Substitution trials on a minibinder against a Rap1a immunity protein domain

The target is a Rap1a immunity protein domain-containing protein from a Sulfuricella species.

Target sequence: MDGKQLHILYRAFSAPAQGQSDAAREASAMYLGYVTGVVNATDALAQNKIYCLPPLGAGTSNEQLAHVVGAYITAHPAEQNEPAMLLIFKALKNVFPCR

Starting minibinder: QTEIEKFGYFYGALDVLMFLGKKSKKDLKKALKANEPNVKKAKKAFDKLVDYLINDDDIDDELLEKLVKQAKKPFGSLFKLLKKAMQ

Computed backbone of the complex, before any changes:
């Protein structure tokens, strides 16, 4: 998956739910799943090595992280040919840097 | 959670495992190399599913079911690996 595909999935995720097609609903589910899978696997394999999320009790949700990622790829269209996972790392590092 | 959300989760976790697992413990690196054909097959199937979802608003349920089944085929051997790596 590259940043172009991830951006299109994000557009479905960020769109209003009312009147959403079956394709858009499934694309939205794919977006949230993919971002969550990257985040959870990174936490298991490299917690606090690439980016540093607040503690779980600090109110950060997977939906909020998914929006942080989507905002980054929207703002950086020149990076859309990069691997989606690396763009997720860049996006989260930008907002949640390690000290 | 929807079936597609679960596949998205697995796809994202698999990408991280392949990227970070190369530099991990010796046993995880060995298991990743042993499963490389199944990983390539799974990623190709996930990319097909993503391409279908992003290209049109019209879903053919029969085609979607076939694409989901194709993504499931390499899943069995990789599921154990991902579960172990994520613990």
């Amino acid at each position: 998956m590259d940043g172009k595909q991830l951006h299109i999935l994000y557009r479905a995720f960020s769109a209003p739910a009312q009147g959403q097609s079956d394709a858009a609903r499934e694309a939205s589910a794919m977006y949230l799943g993919y971002v969550t899978g990257v985040v959870n696997a990174t936490d298991a394999l490299a917690q606090n090595k690439i980016y540093c999320l607040p503690p779980l009790g600090a109110g950060t949700s997977n939906e909020q992280l998914a929006h942080v990622v989507g905002a980054y790829i929207t703002a950086h269209p020149a990076e859309q040919n990069e691997p989606a996972m690396l763009l997720i790392f860049k996006a989260l590092k930008n907002v949640f840097p390690c000290r | 959670q929807t079936e597609i959300e679960k596949f998205g989760y697995f796809y994202g976790a698999l990408d991280v495992l392949m990227f970070l697992g190369k530099k991990s413990k010796k046993d995880l690196k060995k298991a990743l190399k042993a499963n490389e054909p199944n990983v390539k097959k799974a990623k190709k199937a996930f990319d097909k599913l993503v391409d279908y979802l992003i290209n049109d608003d019209d879903i053919d349920d029969e085609l979607l079911e076939k694409l989901v089944k194709q993504a499931k085929k390499p899943f069995g051997s990789l599921f154990k690996l991902l579960k172990k790596a994520m613990q």

All structures here are predicted, and every effect on binding is a computed judgment of the modelled interface rather than a measurement.

Trial 1 applies L20I/L49F to the starting design, and predicted binding is reduced. Leu20, in the binder's first helix, lies against the target's Leu45 and Ile50, whereas isoleucine, which branches closer to the backbone, reaches only Leu45. In the second helix, Phe49 meets target Met30 as the leucine did. The binder's Gly8 also loses its backbone hydrogen bond to target Tyr34. The pair may disturb how the helices sit, but neither substitution can be singled out, and the starting sequence remains the working design.

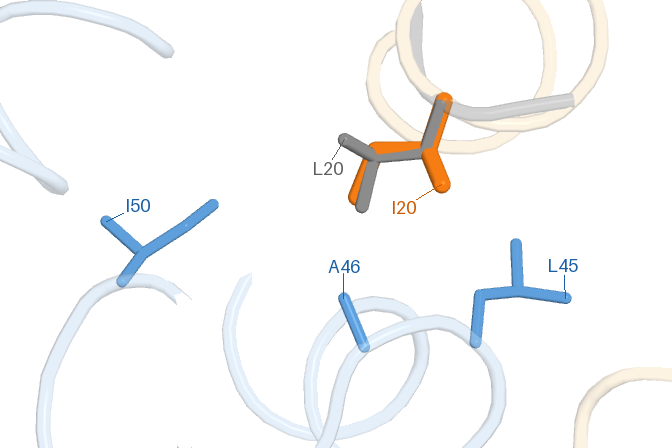
L20I is shown beside target Leu45, Ala46 and Ile50, with the old side chain in gray, the new one in orange and the target's residues in blue. Only one of the repeated predictions is pictured each time, with dashes for its possible hydrogen bonds; the text goes by what most predictions agree on, which may be fewer bonds.

With I4L/Y9E in trial 2, predicted binding is essentially unchanged. Ile4, early in the first helix, touches target Glu26, Ala29 and Met30, and leucine keeps only Glu26. Glu9 preserves the tyrosine's backbone hydrogen bond to target Gly33 and its fit along Gly33, Thr36 and Gly37, but loses Asn40. The aromatic ring seems dispensable when another side chain covers this glycine-rich stretch. Neither substitution is kept.

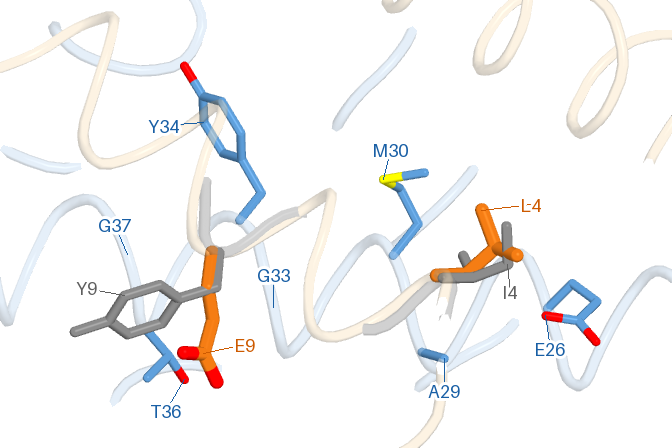
Y9E and I4L appear with target Glu26, Ala29, Met30, Gly33, Tyr34, Thr36 and Gly37.

Trial 3, D47E/L53F, leaves predicted affinity about where it was. Both positions are in the second helix. The longer Glu47 retains the aspartate's hydrogen bond to the backbone of target Met1 and adds one to Gln5. Phe53 covers the same target residues as leucine, Glu26, Ala27 and Met30, so there appears to be room for a ring. The added hydrogen bond brings no net benefit, and the working design stands.

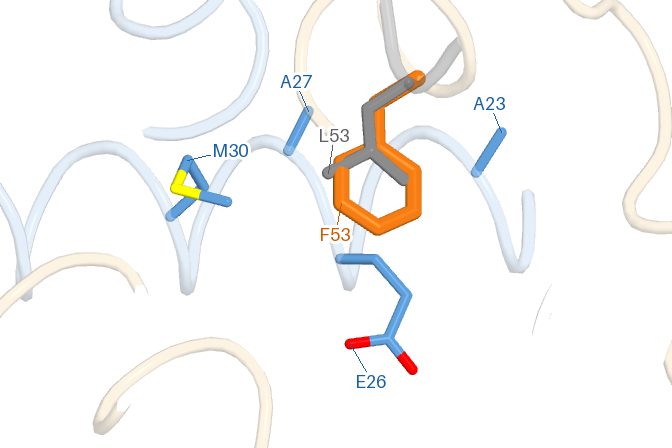
L53F is drawn with target Ala23, Glu26, Ala27 and Met30.

Trial 4 introduces I4V/F75M, and predicted binding is improved. Valine, a carbon shorter than isoleucine, still rests against target Glu26 and Met30 but no longer reaches Ala29 in this model. Position 75, in the third helix, has no consistent target contact as either phenylalanine or methionine. The contacts do not explain the gain, which could come from either substitution, perhaps through packing within the binder. Both enter the working design.

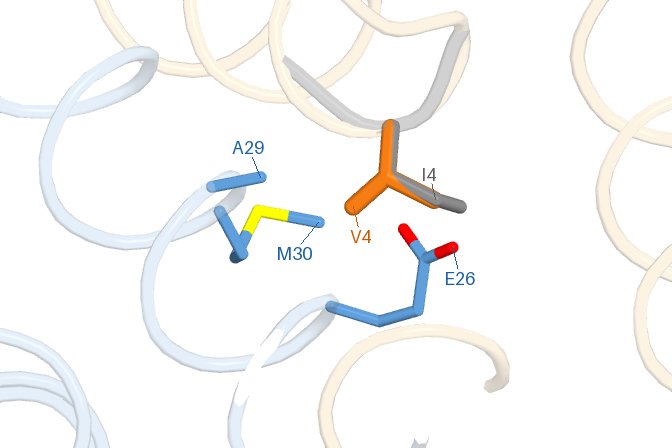
I4V is shown with target Glu26, Ala29 and Met30.

In trial 5, K25Q/I54D, predicted affinity decreases sharply. Binder position 25 is in a loop and stays clear of the target. Ile54, in the second helix, sits against target Gln5, Ile8 and Leu9. Aspartate keeps Ile8 and forms a salt bridge with Arg11, while the binder's Val50 loses target Met1 and Met30. A likely reading is that a charge beside this largely nonpolar patch costs more than the salt bridge returns, although K25Q is not tested alone. The pair is dropped.

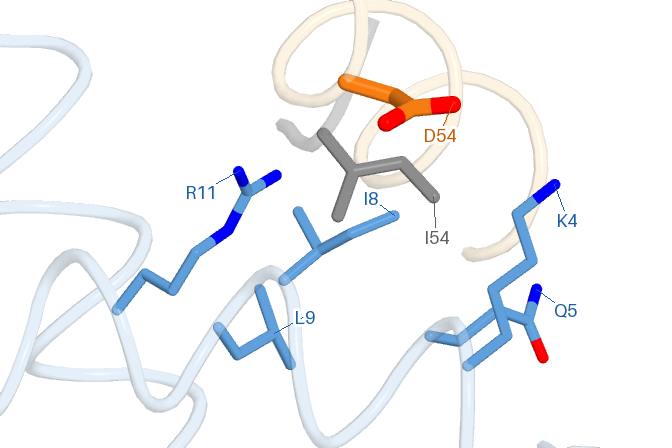
I54D appears with target Lys4, Gln5, Ile8, Leu9 and Arg11.

Trial 6, G8F/A85S, gives a much poorer predicted binder. Gly8 lets the first helix approach closely enough for a backbone hydrogen bond with target Tyr34. Phenylalanine replaces that bond with side-chain contacts to target Met1, Met30, Gly33 and Tyr34, and the binder's Val50 loses Met1 and Met30. Near the binder's C-terminus, Ser85 only grazes target Ala44 and Leu45, as alanine did. The ring probably acts as a wedge in a tight space, and the working design stays as it is.

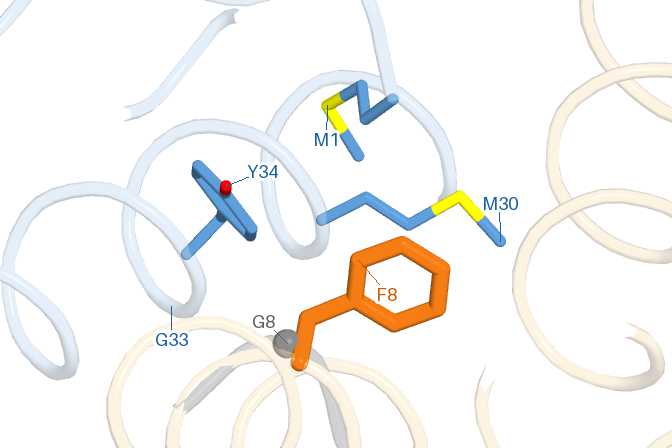
G8F is drawn with target Met1, Met30, Gly33 and Tyr34.

Predicted binding is weaker with G8Q/L17V in trial 7. Gln8 presses against target Met30, Gly33 and Tyr34, and the glycine's backbone hydrogen bond is absent. Further along the first helix, Val17 makes firmer contact with target Leu45 than leucine did, but the binder's Ala13 comes away from target Gly37. Crowding at position 8 would fit both this result and the previous one, with the flexible glutamine doing less harm than a rigid ring. Neither substitution is retained.

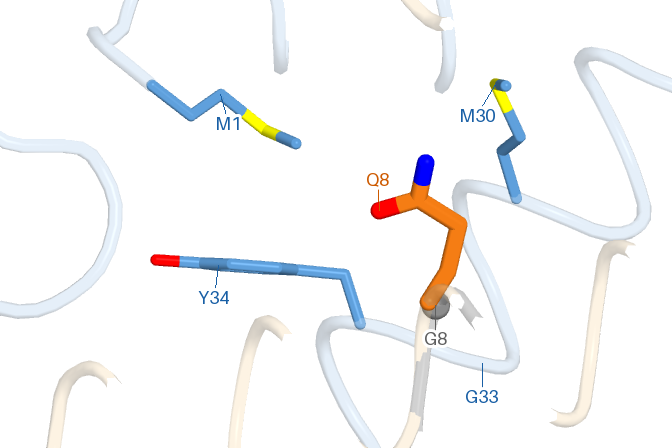
G8Q is shown with target Met1, Met30, Gly33 and Tyr34.

Trial 8 makes F7I/I54T, and predicted affinity increases. Phe7, in the first helix, has no lasting target contact, and isoleucine there just brushes target Met30. Thr54 keeps the isoleucine's contacts with target Gln5, Ile8 and Leu9. Unlike aspartate, threonine is uncharged and shares isoleucine's branched shape, which may be why it fits. The small contact changes do not reveal which substitution helps. Both are carried into the working design.

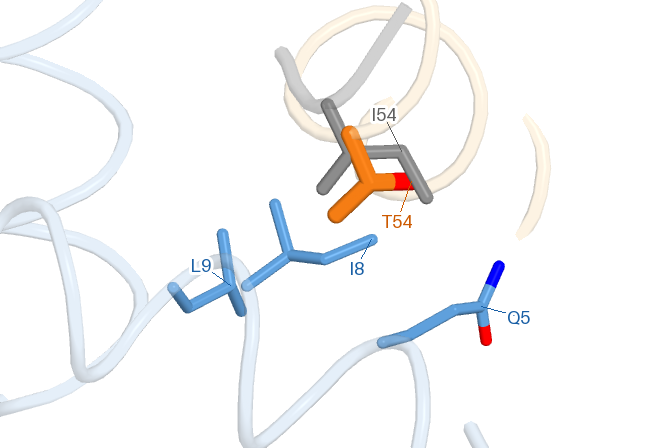
I54T appears with target Gln5, Ile8 and Leu9.

For K22D/A85I, trial 9, predicted binding holds level. The charge reversal at binder position 22 falls in a loop with no stable target contact. Ile85 lies against target Leu45, which alanine only skimmed, while the binder's Leu20 loses target Ile50. Extra hydrophobic bulk at this edge seems tolerated without being rewarded, and the pair is set aside.

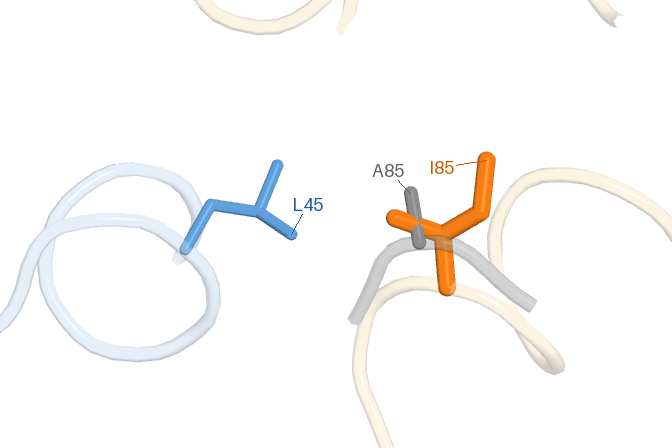
A85I is drawn beside target Leu45.

Trial 10 tests G8A/I59L, with no real change in predicted affinity. Ala8 trades the glycine's backbone hydrogen bond for contacts with target Met30, Gly33 and Tyr34, and the binder's Tyr11 lets go of target Met1. In the loop after the second helix, Leu59 touches target Asp22 as well as the Ala23 that isoleucine reaches. Position 8 now suggests a size limit, with room for a methyl group but not for glutamine or phenylalanine. The working design keeps Gly8 and Ile59.

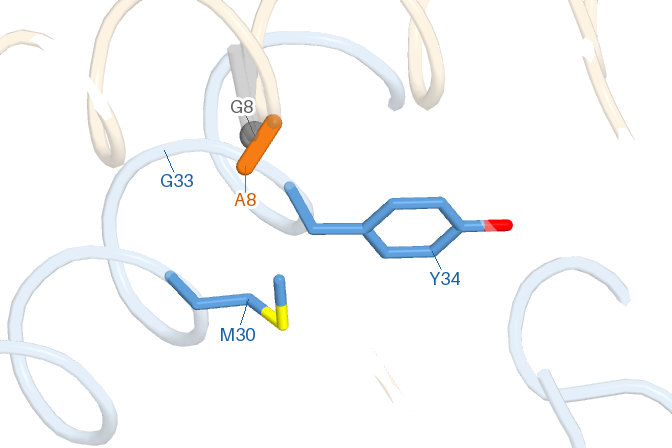
G8A is shown with target Met30, Gly33 and Tyr34.

Trial 11, L53F/I59N, yields a comparable predicted binder. Phe53 adds target Ala27 to the leucine's present contacts with Glu26 and Met30. The polar Asn59 gives up the isoleucine's contact with target Ala23. A gain and a loss could be cancelling, but L53F was also part of a neutral pair in trial 3, so it is simpler to infer that both positions are permissive. Neither substitution goes forward.

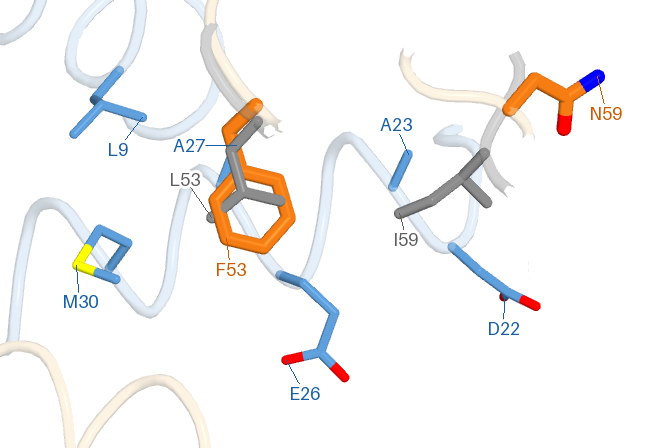
L53F and I59N appear with target Leu9, Asp22, Ala23, Glu26, Ala27 and Met30.

With V4Y/E5F in trial 12, predicted binding stays much the same. Val4 touches target Glu26, Ala29 and Met30 in the working design's model, and tyrosine retains only Glu26. Glu5 rests on target Ala29, whereas phenylalanine lies across Leu32, Gly33 and Thr36. The binder's Leu53 meanwhile loses target Glu26 and Met30. The start of the first helix apparently has space for rings, but they shift contacts without a net gain and are not adopted.

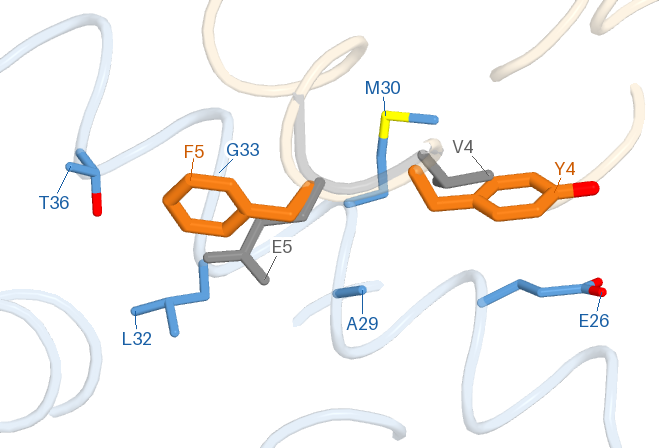
E5F and V4Y are drawn with target Glu26, Ala29, Met30, Leu32, Gly33 and Thr36.

Trial 13 brings L28E/I59A, and predicted affinity is about unchanged. Position 28, in the second helix, is only at the fringe of target Leu45 with either side chain, so the new charge probably stays exposed to water. Ala59 makes none of the isoleucine's contact with target Ala23. Taken with the leucine and asparagine variants, this suggests that loop position 59 contributes little. The working design is left alone.

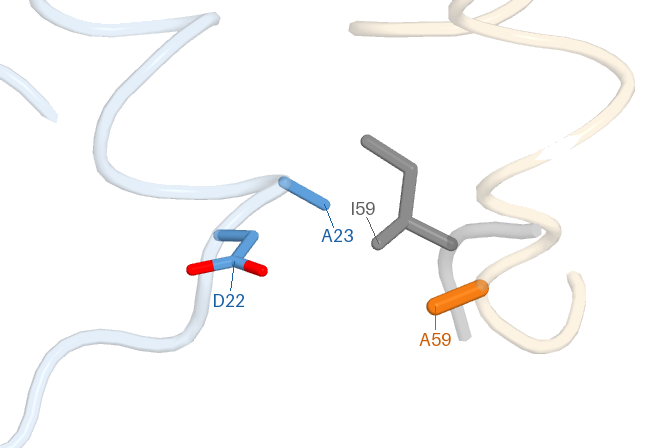
I59A is shown with target Asp22 and Ala23.

In trial 14, Y11F/L49I, predicted binding is neither stronger nor weaker. Tyr11, in the first helix, hydrogen-bonds to the backbone of target Met1 and leans on Met1 and Tyr34. Phenylalanine lacks the hydroxyl and keeps only a faint touch on Tyr34, while Ile49 loosens the leucine's contact with target Met30. The binder's Phe46 now meets all of these target residues, which may compensate. The pair is not kept.

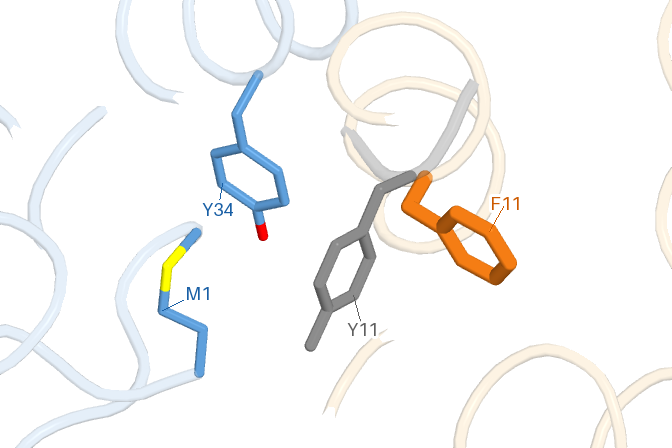
Y11F appears with target Met1 and Tyr34.

Trial 15, D15E/T54I, makes little difference to predicted binding. Glu15, in the first helix, preserves the aspartate's contact and hydrogen bond with target Tyr34, so either carboxylate seems to serve. The restored Ile54 touches target Ile8 and Leu9 but misses Gln5, which threonine reaches. This hints that the gain in trial 8 owes more to F7I, though D15E could be masking a cost. Asp15 and Thr54 remain.

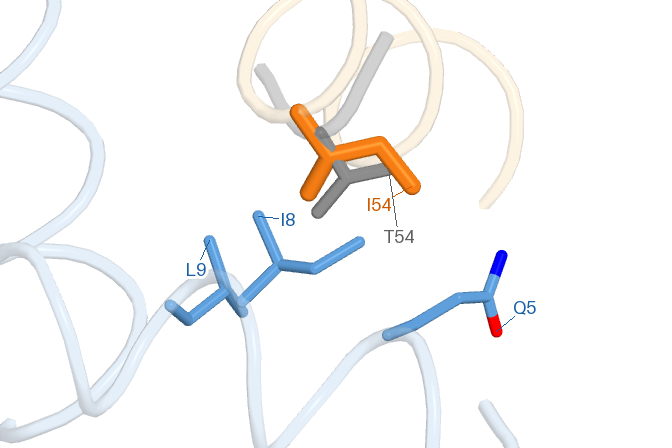
T54I is drawn with target Gln5, Ile8 and Leu9.

Predicted affinity is similar after A13Q/D47T in trial 16. Ala13, in the first helix, faces target Gly37, and glutamine extends to Ala41 and hydrogen-bonds to Asn40. The binder's Met86 loses its own contact with Asn40, so one contact may simply be replacing another. Asp47 by now only grazes target Met1, and threonine makes no regular contact. Neither substitution is taken up.

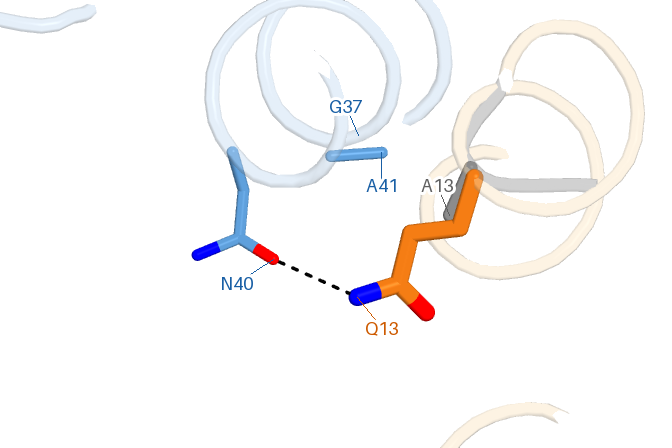
A13Q is shown with target Gly37, Asn40 and Ala41.

Trial 17 applies Y9H/V16A, and predicted binding is effectively unchanged. His9 keeps the tyrosine's hydrogen bonds to target Gly33 and Asn40 and still lies along Gly33, Thr36 and Gly37. Val16, in the first helix, contacts target Val38, Ala41 and Met85, while alanine reaches only Val38. The binder's Leu20 gains target Thr42 and loses Ile50, so some local repacking may absorb the smaller side chain. The working design is retained.

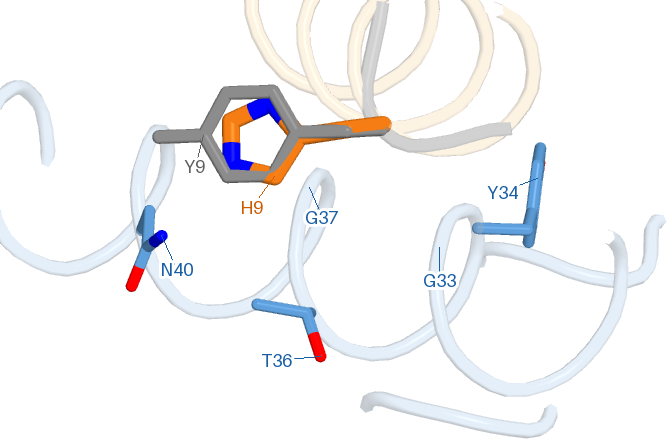
Y9H appears with target Gly33, Tyr34, Thr36, Gly37 and Asn40.

In trial 18, E5S/G12I, predicted binding is far weaker. Ser5 keeps the glutamate's contact with target Ala29 and adds a hydrogen bond to its backbone. Gly12, midway along the first helix, lightly touches target Tyr34, Gly37 and Val38, and isoleucine pushes against these and Met85. The binder's Gly8 and Tyr11 lose their hydrogen bonds to target Tyr34 and Met1, respectively. Since position 5 accepted phenylalanine, the likelier cause is Ile12 prying the helices apart, though the pair is not separated. Both are discarded.

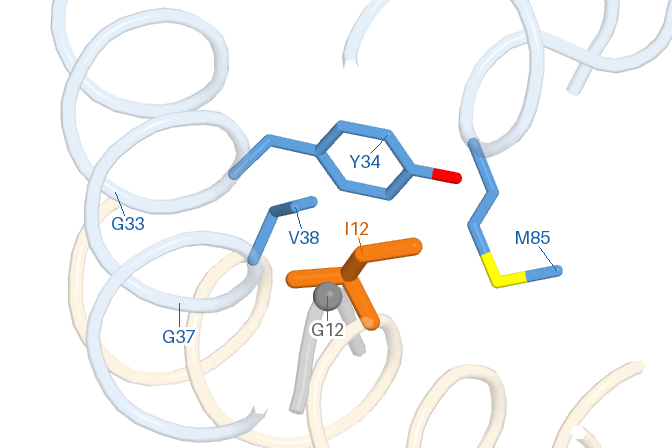
G12I is drawn with target Gly33, Tyr34, Gly37, Val38 and Met85.

The best design overall carries I4V/F7I/I54T/F75M, from trials 4 and 8. It is a better predicted binder than the start, and its interface is modelled with confidence.

Final sequence: QTEVEKIGYFYGALDVLMFLGKKSKKDLKKALKANEPNVKKAKKAFDKLVDYLTNDDDIDDELLEKLVKQAKKPMGSLFKLLKKAMQ

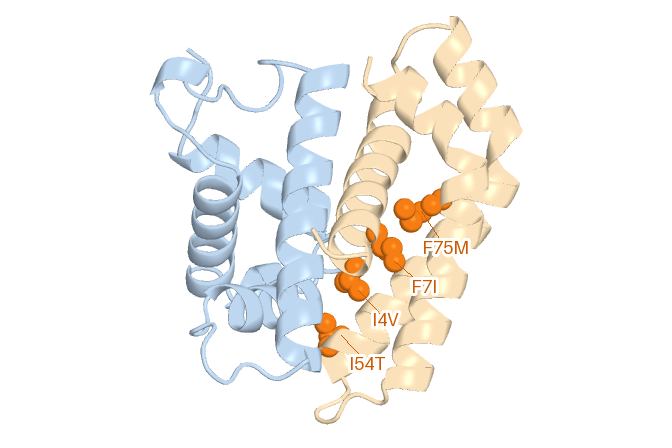
The whole final complex shows the target in pale blue, the binder in pale orange and the side chains that differ from the start as orange spheres.

The predictions favor a binder whose first helix lies close along the target helix bearing Gly33, Tyr34, Gly37 and Val38. That appears to call for glycine or alanine at binder position 8 and a very small residue, here glycine, at 12. Around them, binder position 9 accepts tyrosine, histidine or glutamate, and either acidic residue at 15 hydrogen-bonds to target Tyr34. The binder's Val16, Phe19 and Leu20 cover a nonpolar surface that includes target Val38, Leu45, Met85, Leu86 and Phe89, although alanine is tolerated at 16 and Phe19 is untested.

On the second helix, hydrophobic residues at 49, 50 and 53 surround target Met30, and position 54 is best served by an uncharged, branched side chain, threonine or isoleucine, against target Gln5, Ile8 and Leu9. The binder's Val4, Ile7 and Met75 are worth keeping, though their individual contributions are unresolved, while its positions 47 and 59 look permissive. The predictions argue against bulk at 8 or 12, aspartate at 54 and the L20I/L49F combination. Because every trial pairs two substitutions, these preferences are inferences, but they point to a close fit between the helices mattering more than added contacts.